The target is Translation machinery-associated protein 22 from Magnoliopsida, possibly a single domain of it: MCVVFAGGASASSKTEEVKRLPGGKLKKKDKQEVIIEKIVRNKRKCVTVVKGLDLFGVKLSDASKKLGKKFATGASVVKGPTEKEQIDVQGDISYDVVDFITATWPDVPESAVYFIEDGRKVAAA

The starting design is a minibinder of 79 residues: NLLLKIIIIYYYYILYYYLKILEKIIERIMKIIDKIKDIEENEETDEIYDKLSKKKHILSKIRLILRRFIRILERFLAQ

Predicted starting complex, target first:
Amino acid sequence: MCVVFAGGASASSKTEEVKRLPGGKLKKKDKQEVIIEKIVRNKRKCVTVVKGLDLFGVKLSDASKKLGKKFATGASVVKGPTEKEQIDVQGDISYDVVDFITATWPDVPESAVYFIEDGRKVAAA
Amino acid sequence: NLLLKIIIIYYYYILYYYLKILEKIIERIMKIIDKIKDIEENEETDEIYDKLSKKKHILSKIRLILRRFIRILERFLAQ
Repeated sequence: MCVVFAGGASASSKTEEVKRLPGGKLKKKDKQEVIIEKIVRNKRKCVTVVKGLDLFGVKLSDASKKLGKKFATGASVVKGPTEKEQIDVQGDISYDVVDFITATWPDVPESAVYFIEDGRKVAAA
Repeated sequence: NLLLKIIIIYYYYILYYYLKILEKIIERIMKIIDKIKDIEENEETDEIYDKLSKKKHILSKIRLILRRFIRILERFLAQ
């Protein structure tokens, strides 16, 4: 059994962000980072998912248009399982997109970009 | 110091040259992958697709690392 939520008491007395608000859900600030993940749809089709650009103030509709044009492929804004919007770009371009993102949106630093490899978050830099 | 900068300029030139070669190789592999992406799926063509995709993935990671290193050299040379 590996599913355990532990409230971390790290730098302050906030040990469990989930219970900050009475009668409501956890109100926590999303960490500003860009997550890039390759998802294989079938043997020959995959999608590069880009999450988190909106956390840096980037309009996702504009970003998807630019990504599609840059890589000559289909790109669209879709809603992920957690209701957060993301950009699906057709093809295996995860490493190619990092330089494009940091060059196109200077507010997104290289240090904030991560890949998902084998289910683990890995720093792009 | 001047000698260090001269050495760094030399390495920058060499690395940039190799980066351009790597970019061309990746482009060619991507074109081949795109051509076989929609052809009939069978054991042979799936194996070729998988090998090329893994090769492109590795080379793309190498390109990213090389560009990061070149960018560091560029910052140093820009003073």

The site on the target combines helical residues (S94, Y95, D96, V98, D99 and E110), strand residues (K38 and E117) and loop residues (K43, R44, D92, A124 and A125). All structures and binding changes here are computed predictions, and none has been confirmed by measurement. Each round edits the best binder so far, called the reference.

## Round 1

The starting design has no reliably modelled position on the target, so its contacts are unknown. Are E40Y in its first helix and Y49E in its second expected to be affinity-enhancing or affinity-reducing?

Together they are expected to be reducing. The variant cannot be placed reliably either, so no contact explains the decline. The starting design remains the reference.

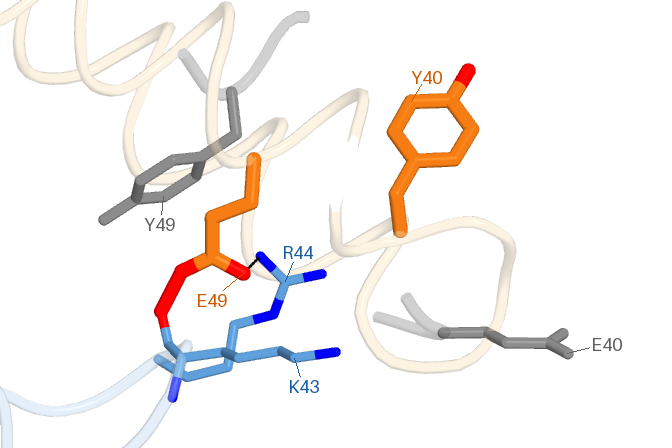
Y49E and E40Y near target K43 and R44, with the old binder overlaid on the new pose, old side chains in gray, new ones in orange and target residues in blue. Only one of the repeated predictions is pictured each time, with dashes for its possible hydrogen bonds; the text follows the consensus of the predictions, so the two can differ.

## Round 2

Suppose K37D, a charge reversal in the first helix, and H57L, a nonpolar replacement in the second, were introduced. What would happen to binding?

It would probably weaken. The binder still lacks a dependable position, and the effects of the edits cannot be separated. Both are dropped.

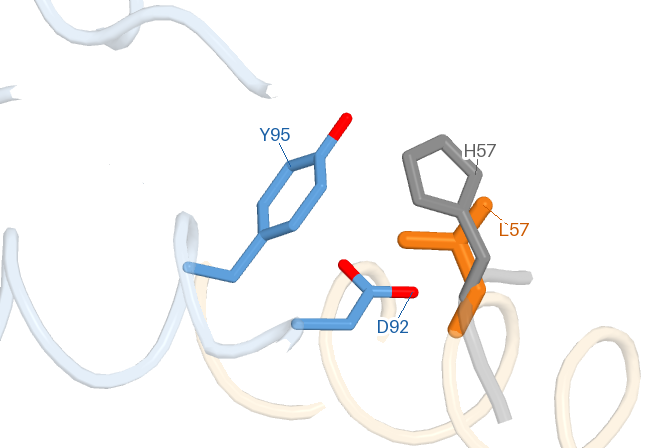
H57L beside target D92 and Y95.

## Round 3

K37Q and D46N replace a charged side chain in each helix with a neutral amide. Which better describes this variant: a stronger binder than the reference, or a weaker one?

A weaker one, by prediction. With no trustworthy model of the complex, the cause stays open, and the reference stands.

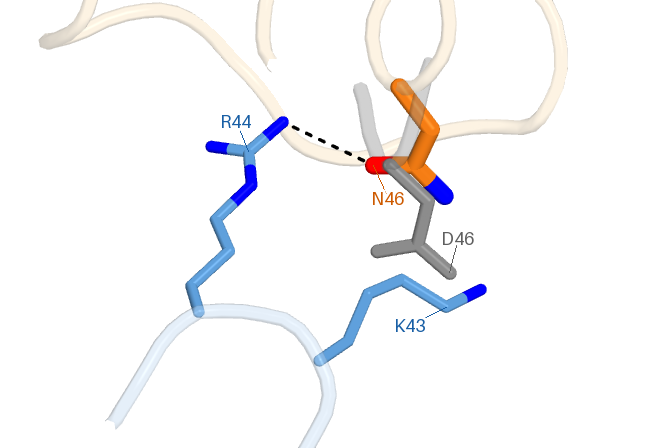
D46N beside target K43 and R44.

## Round 4

K56M and R71H both reduce the positive charge of the binder's second helix. Is the pair expected to enhance affinity or reduce it?

It is expected to reduce it. Losing positive charge might matter at a site rich in acidic residues, but no reliable contacts back that idea. Neither edit is kept.

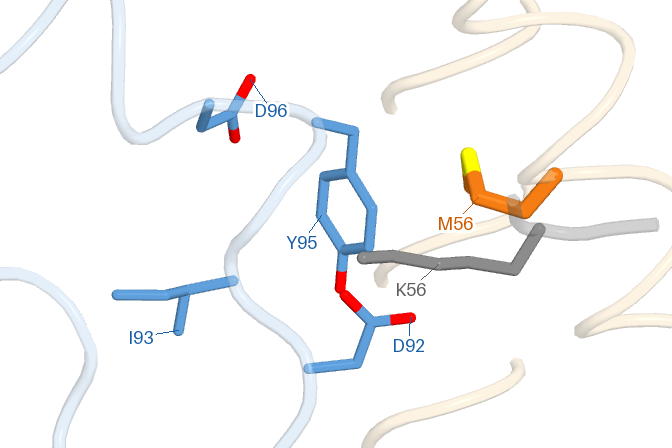
K56M with target D92, I93, Y95 and D96.

## Round 5

Suppose K37D and T45D placed aspartates in the binder's first helix and connecting loop. What would happen to binding?

It would likely weaken. The placement of this more acidic variant is too uncertain to show why, and the starting design stays.

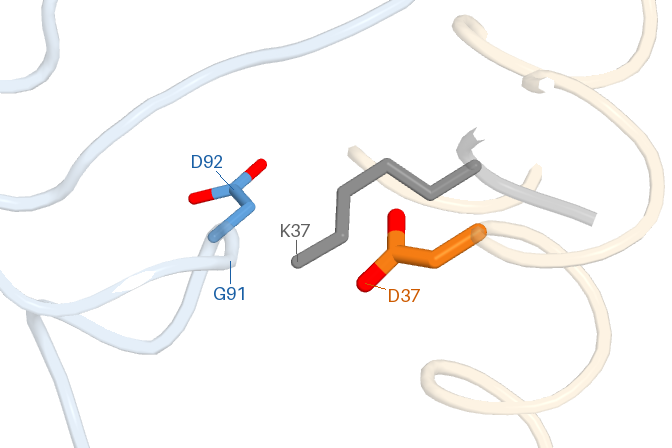
K37D near target G91 and D92, with the old binder overlaid on the new pose.

## Round 6

E40Y and K61Y exchange a charged residue in each helix for tyrosine. Is this variant better described as a stronger binder than the reference, or a weaker one?

It is predicted to be weaker. The added rings bring no well-defined binding position, leaving no contacts to interpret. Both edits are discarded.

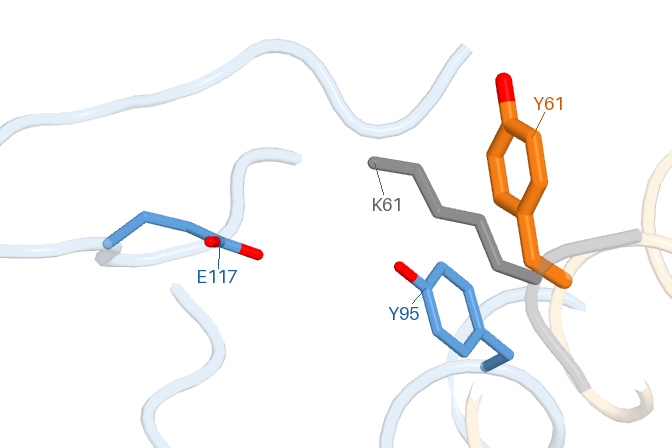
K61Y beside target Y95 and E117.

## Round 7

In the second helix, D50Q removes a negative charge and I65M swaps a branched side chain for a flexible one. Are they expected to be affinity-enhancing or affinity-reducing?

They are expected to be enhancing, and the binder now takes a well-defined position. Its Q50 rests against target K43 and hydrogen-bonds to that residue's backbone, while M65 makes no lasting target contact. Glutamine reaches farther than aspartate and can donate a hydrogen bond, which may explain the gain, although neither edit is tested alone. Both enter the new reference.

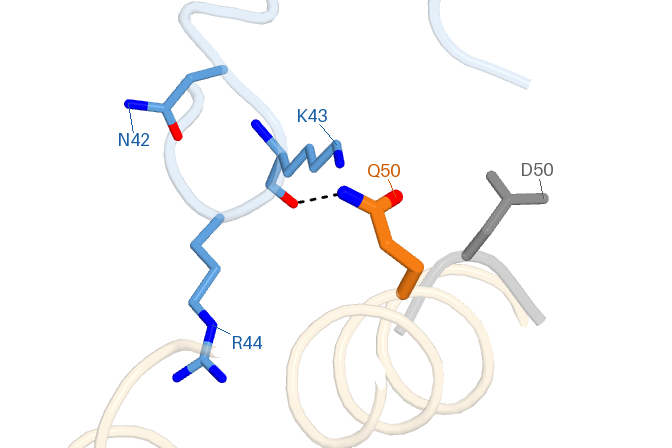
D50Q with target N42, K43 and R44.

## Round 8

Binder E40 only grazes target R44, while binder D46 forms a salt bridge with R44 and lies against target K43. Suppose E40Y and D46E were introduced. What would happen to binding?

It would probably weaken greatly, and the binder loses its defined position. Glutamate keeps the charge at position 46, but its extra length may misplace that charge. The bulky tyrosine could also be responsible, since E40Y appears in the weaker variants of rounds 1 and 6. The reference is unchanged.

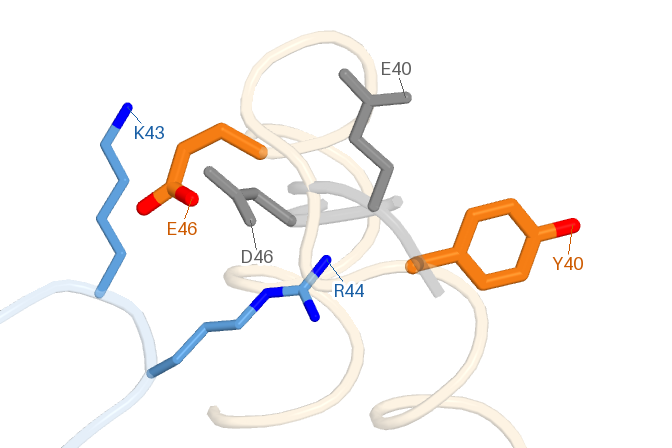
D46E and E40Y near target K43 and R44, with the variant overlaid on the earlier design's pose.

## Round 9

Binder N42 brushes target R44, and binder T45 hydrogen-bonds to it. Which better describes the variant with N42E and T45E: a stronger binder than the reference, or a weaker one?

A much weaker one, according to the prediction, and it can no longer be placed with confidence. Adding acids near an arginine looks attractive, but these may disturb the turn between the helices or repel the binder's neighbouring acidic residues. Neither is kept.

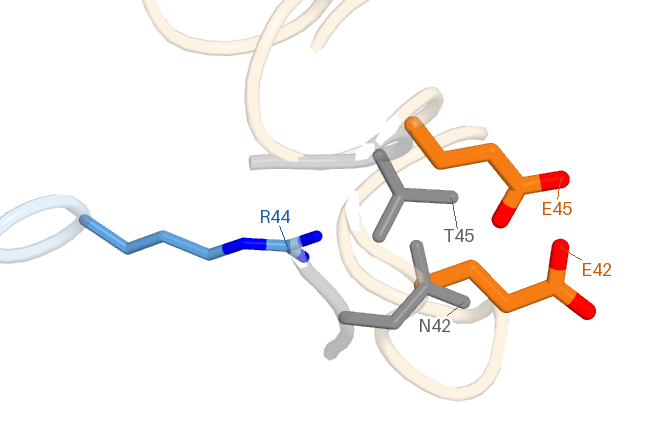
T45E and N42E near target R44, with the variant overlaid on the earlier design's pose.

## Round 10

L64, in the binder's second helix, sits against target Y95 and F115. Is L64Y expected to be affinity-enhancing or affinity-reducing?

It is expected to be strongly enhancing. Y64 keeps those partners, adds packing with target V98 and A124, and hydrogen-bonds to target E110 and the A124 backbone. The ring probably fills this nonpolar patch more completely while the hydroxyl reaches its polar rim.

Elsewhere, a backbone hydrogen bond to target R44 passes from binder I36 to E40, and binder K56 loses its bonds to target D92 and D96. L64Y joins the reference.

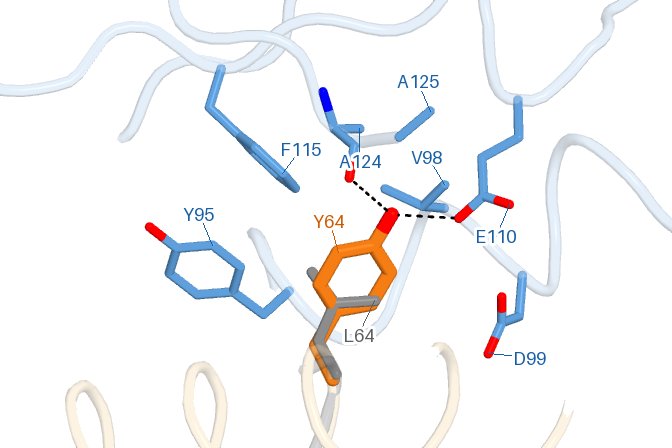
L64Y among target Y95, V98, D99, E110, F115, A124 and A125.

## Round 11

Binder K61 lies against target Y95 and forms a salt bridge with target E117, while binder R63 pairs with target D96. Suppose K61N and R63Q were introduced. What would happen to binding?

It would likely weaken sharply. N61 still touches Y95 and now hydrogen-bonds to it, but Q63 hardly reaches D96, and the salt bridges are gone. Contacts also rearrange elsewhere, including the loss of binder H57's hydrogen bond to target D92. Shorter, neutral amides seem poor substitutes facing these acids, though each edit's share is unknown. Both are rejected.

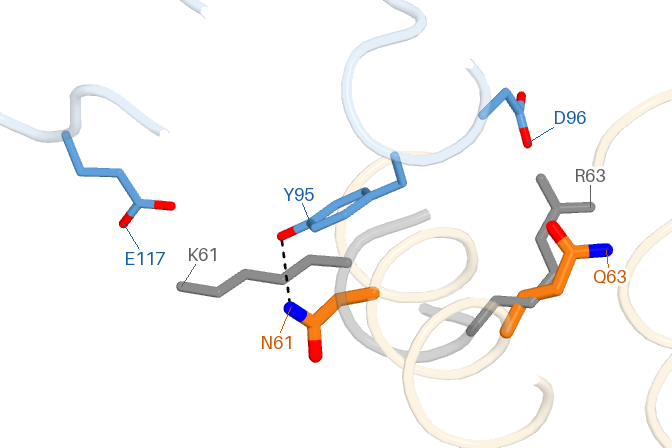
K61N and R63Q with target Y95, D96 and E117.

## Round 12

R68, farther along the binder's second helix, forms a salt bridge with target E110 and leans on target A125. Which better describes the R68T variant: a stronger binder than the reference, or a weaker one?

A far weaker one, as modelled. T68 scarcely meets E110, and the binder shifts. Its Y64 gains contact with target D99, but Q50 and H57 lose their packing against target K43 and D92, and K61 loses its bridge to target E117. Arginine's reach and charge probably help hold the whole helix in place, and R68 stays.

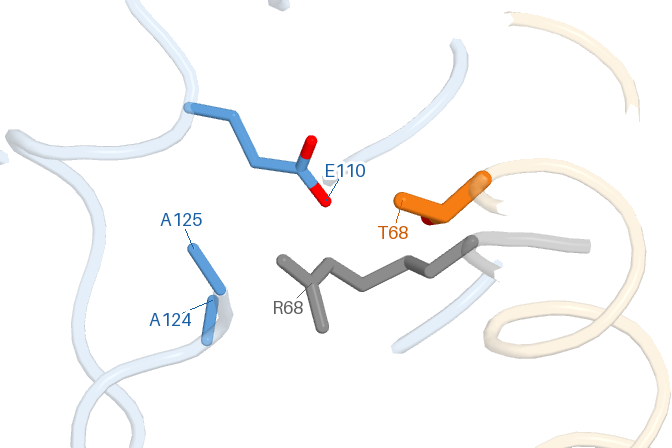
R68T with target E110, A124 and A125.

## Round 13

Binder Y49 rests on target R44, and binder K61 engages target Y95 and E117. Are Y49Q and K61Y together expected to enhance affinity or reduce it?

They are expected to reduce it greatly, leaving no dependable binding position. Removing the ring beside R44 and the charge beside E117 may loosen separate parts of the interface at once, although either edit could dominate. The reference holds.

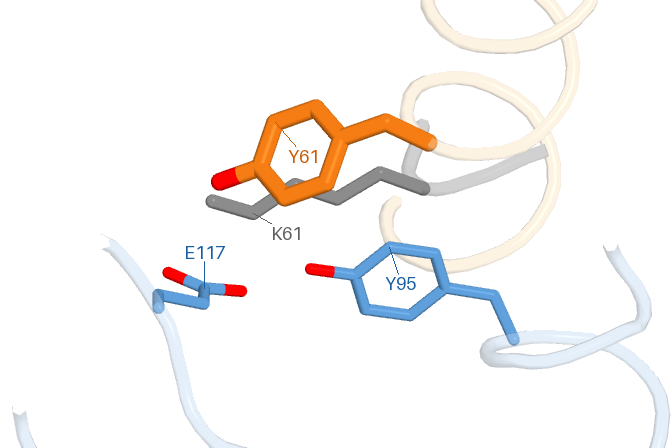
K61Y near target Y95 and E117, with the variant overlaid on the earlier design's pose.

## Round 14

In the binder's second helix, H57 hydrogen-bonds to target D92 and lies against D92 and Y95, while R67 only skims target D99. Suppose H57R and R67Q were introduced. What would happen to binding?

It would likely improve. R57 keeps the packing and forms a salt bridge with D92, though it also meets the like-charged target K38. Q67 has no persistent target contact, and binder R63 gains a bridge to D99. Backbone hydrogen bonds to target R44 move from binder I39 and E40 to E43 and E44.

The new charge pairs plausibly outweigh repulsion from K38, but the credit cannot be divided between the edits. Both are carried forward.

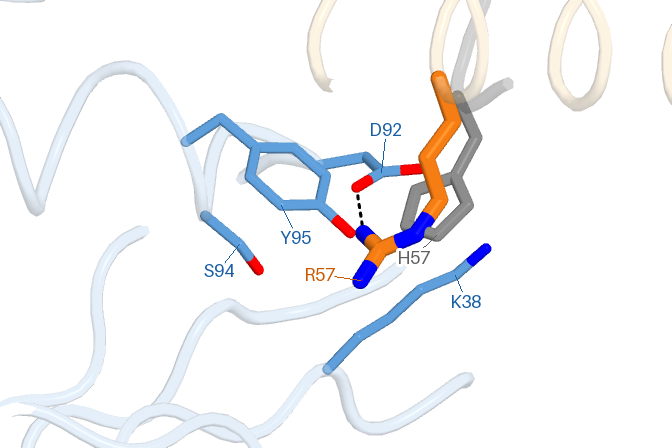
H57R with target K38, D92, S94 and Y95.

## Round 15

Binder D46 touches target K43 and forms a salt bridge with target R44, whereas binder I72 has no regular partner on the target. Which better describes the variant with D46N and I72R: a stronger binder than the reference, or a weaker one?

Neither; it is predicted to bind about equally. N46 stays against K43 and hydrogen-bonds to R44, and R72 finds no steady partner. Binder D34 and E43 gain bridges to R44 and K43, respectively. Meanwhile, binder E23 nears the like-charged target D96, and the binder's loop backbone bonds to R44 disappear, as does K61's bridge to target E117. These changes may roughly cancel, and neither edit is adopted.

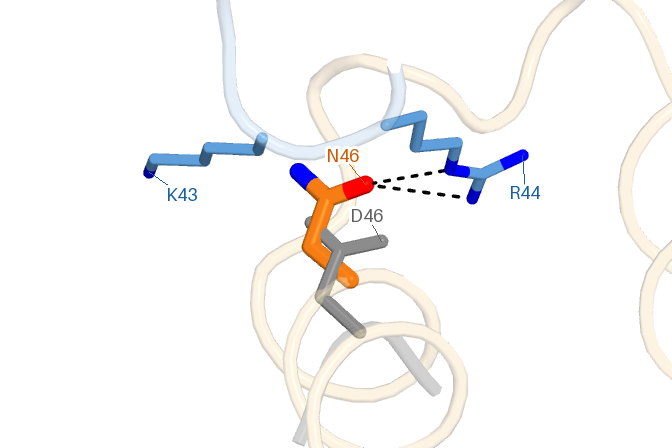
D46N with target K43 and R44.

## Round 16

K37, in the binder's first helix, makes no consistent contact with the target. Is K37D alone expected to be affinity-enhancing or affinity-reducing?

It is expected to be neither. D37 also stays out of the interface, which probably explains why reversing the charge matters so little. Rounds 2 and 5 pair this edit with others in a different reference, so their declines need not come from it. The edit is not kept.

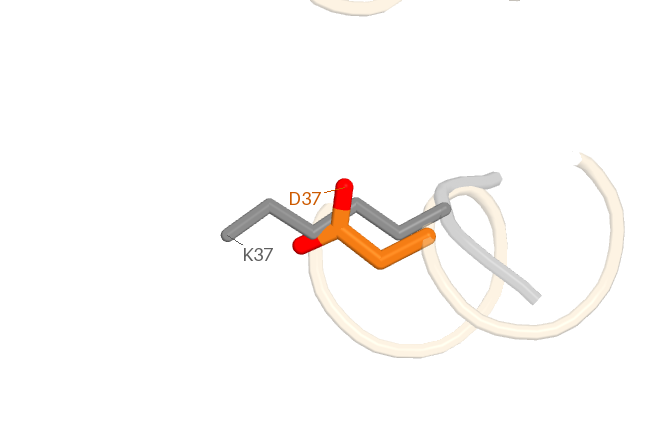
K37D, with no target residue close enough to be drawn.

## The resulting design

The best design overall is the reference from round 14: NLLLKIIIIYYYYILYYYLKILEKIIERIMKIIDKIKDIEENEETDEIYQKLSKKKRILSKIRYMLQRFIRILERFLAQ

It carries D50Q, H57R, L64Y, I65M and R67Q. It has a confidently modelled interface and is predicted to bind far better than the starting design.

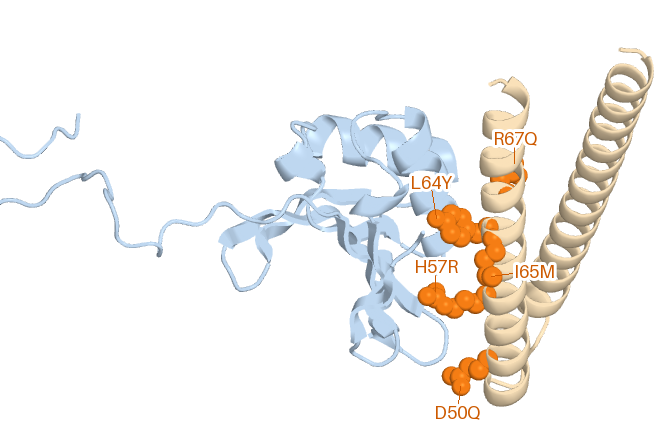
The whole final complex, with the target in pale blue, the binder in pale orange and side chains that differ from the start as orange spheres.

## What this target wants

The predictions favor a binder whose second helix presents an aromatic residue flanked by long, positive side chains. The clearest evidence comes from single edits. Tyrosine at binder position 64 covers target Y95 and V98 while hydrogen-bonding to E110, and arginine at 68 reaches target E110, A124 and A125. Around them, binder R57 pairs with target D92, K61 with target E117, R63 with target D96 and D99, and R71 with target D99 and E110. Support for these positions is less direct, resting on contacts and paired edits.

At the target's K43 and R44 loop, the predictions favor glutamine at binder position 50, tyrosine at 49 and a short polar residue at 46, either aspartate or apparently asparagine. The backbone of binder E43 and E44 also holds target R44.

The changes to avoid are shortening and neutralizing binder R68, or K61 and R63 together, and adding acids at both 42 and 45. Every variant with tyrosine at 40 or 61, or without it at 49, is also predicted to bind more weakly, though each carries a second edit.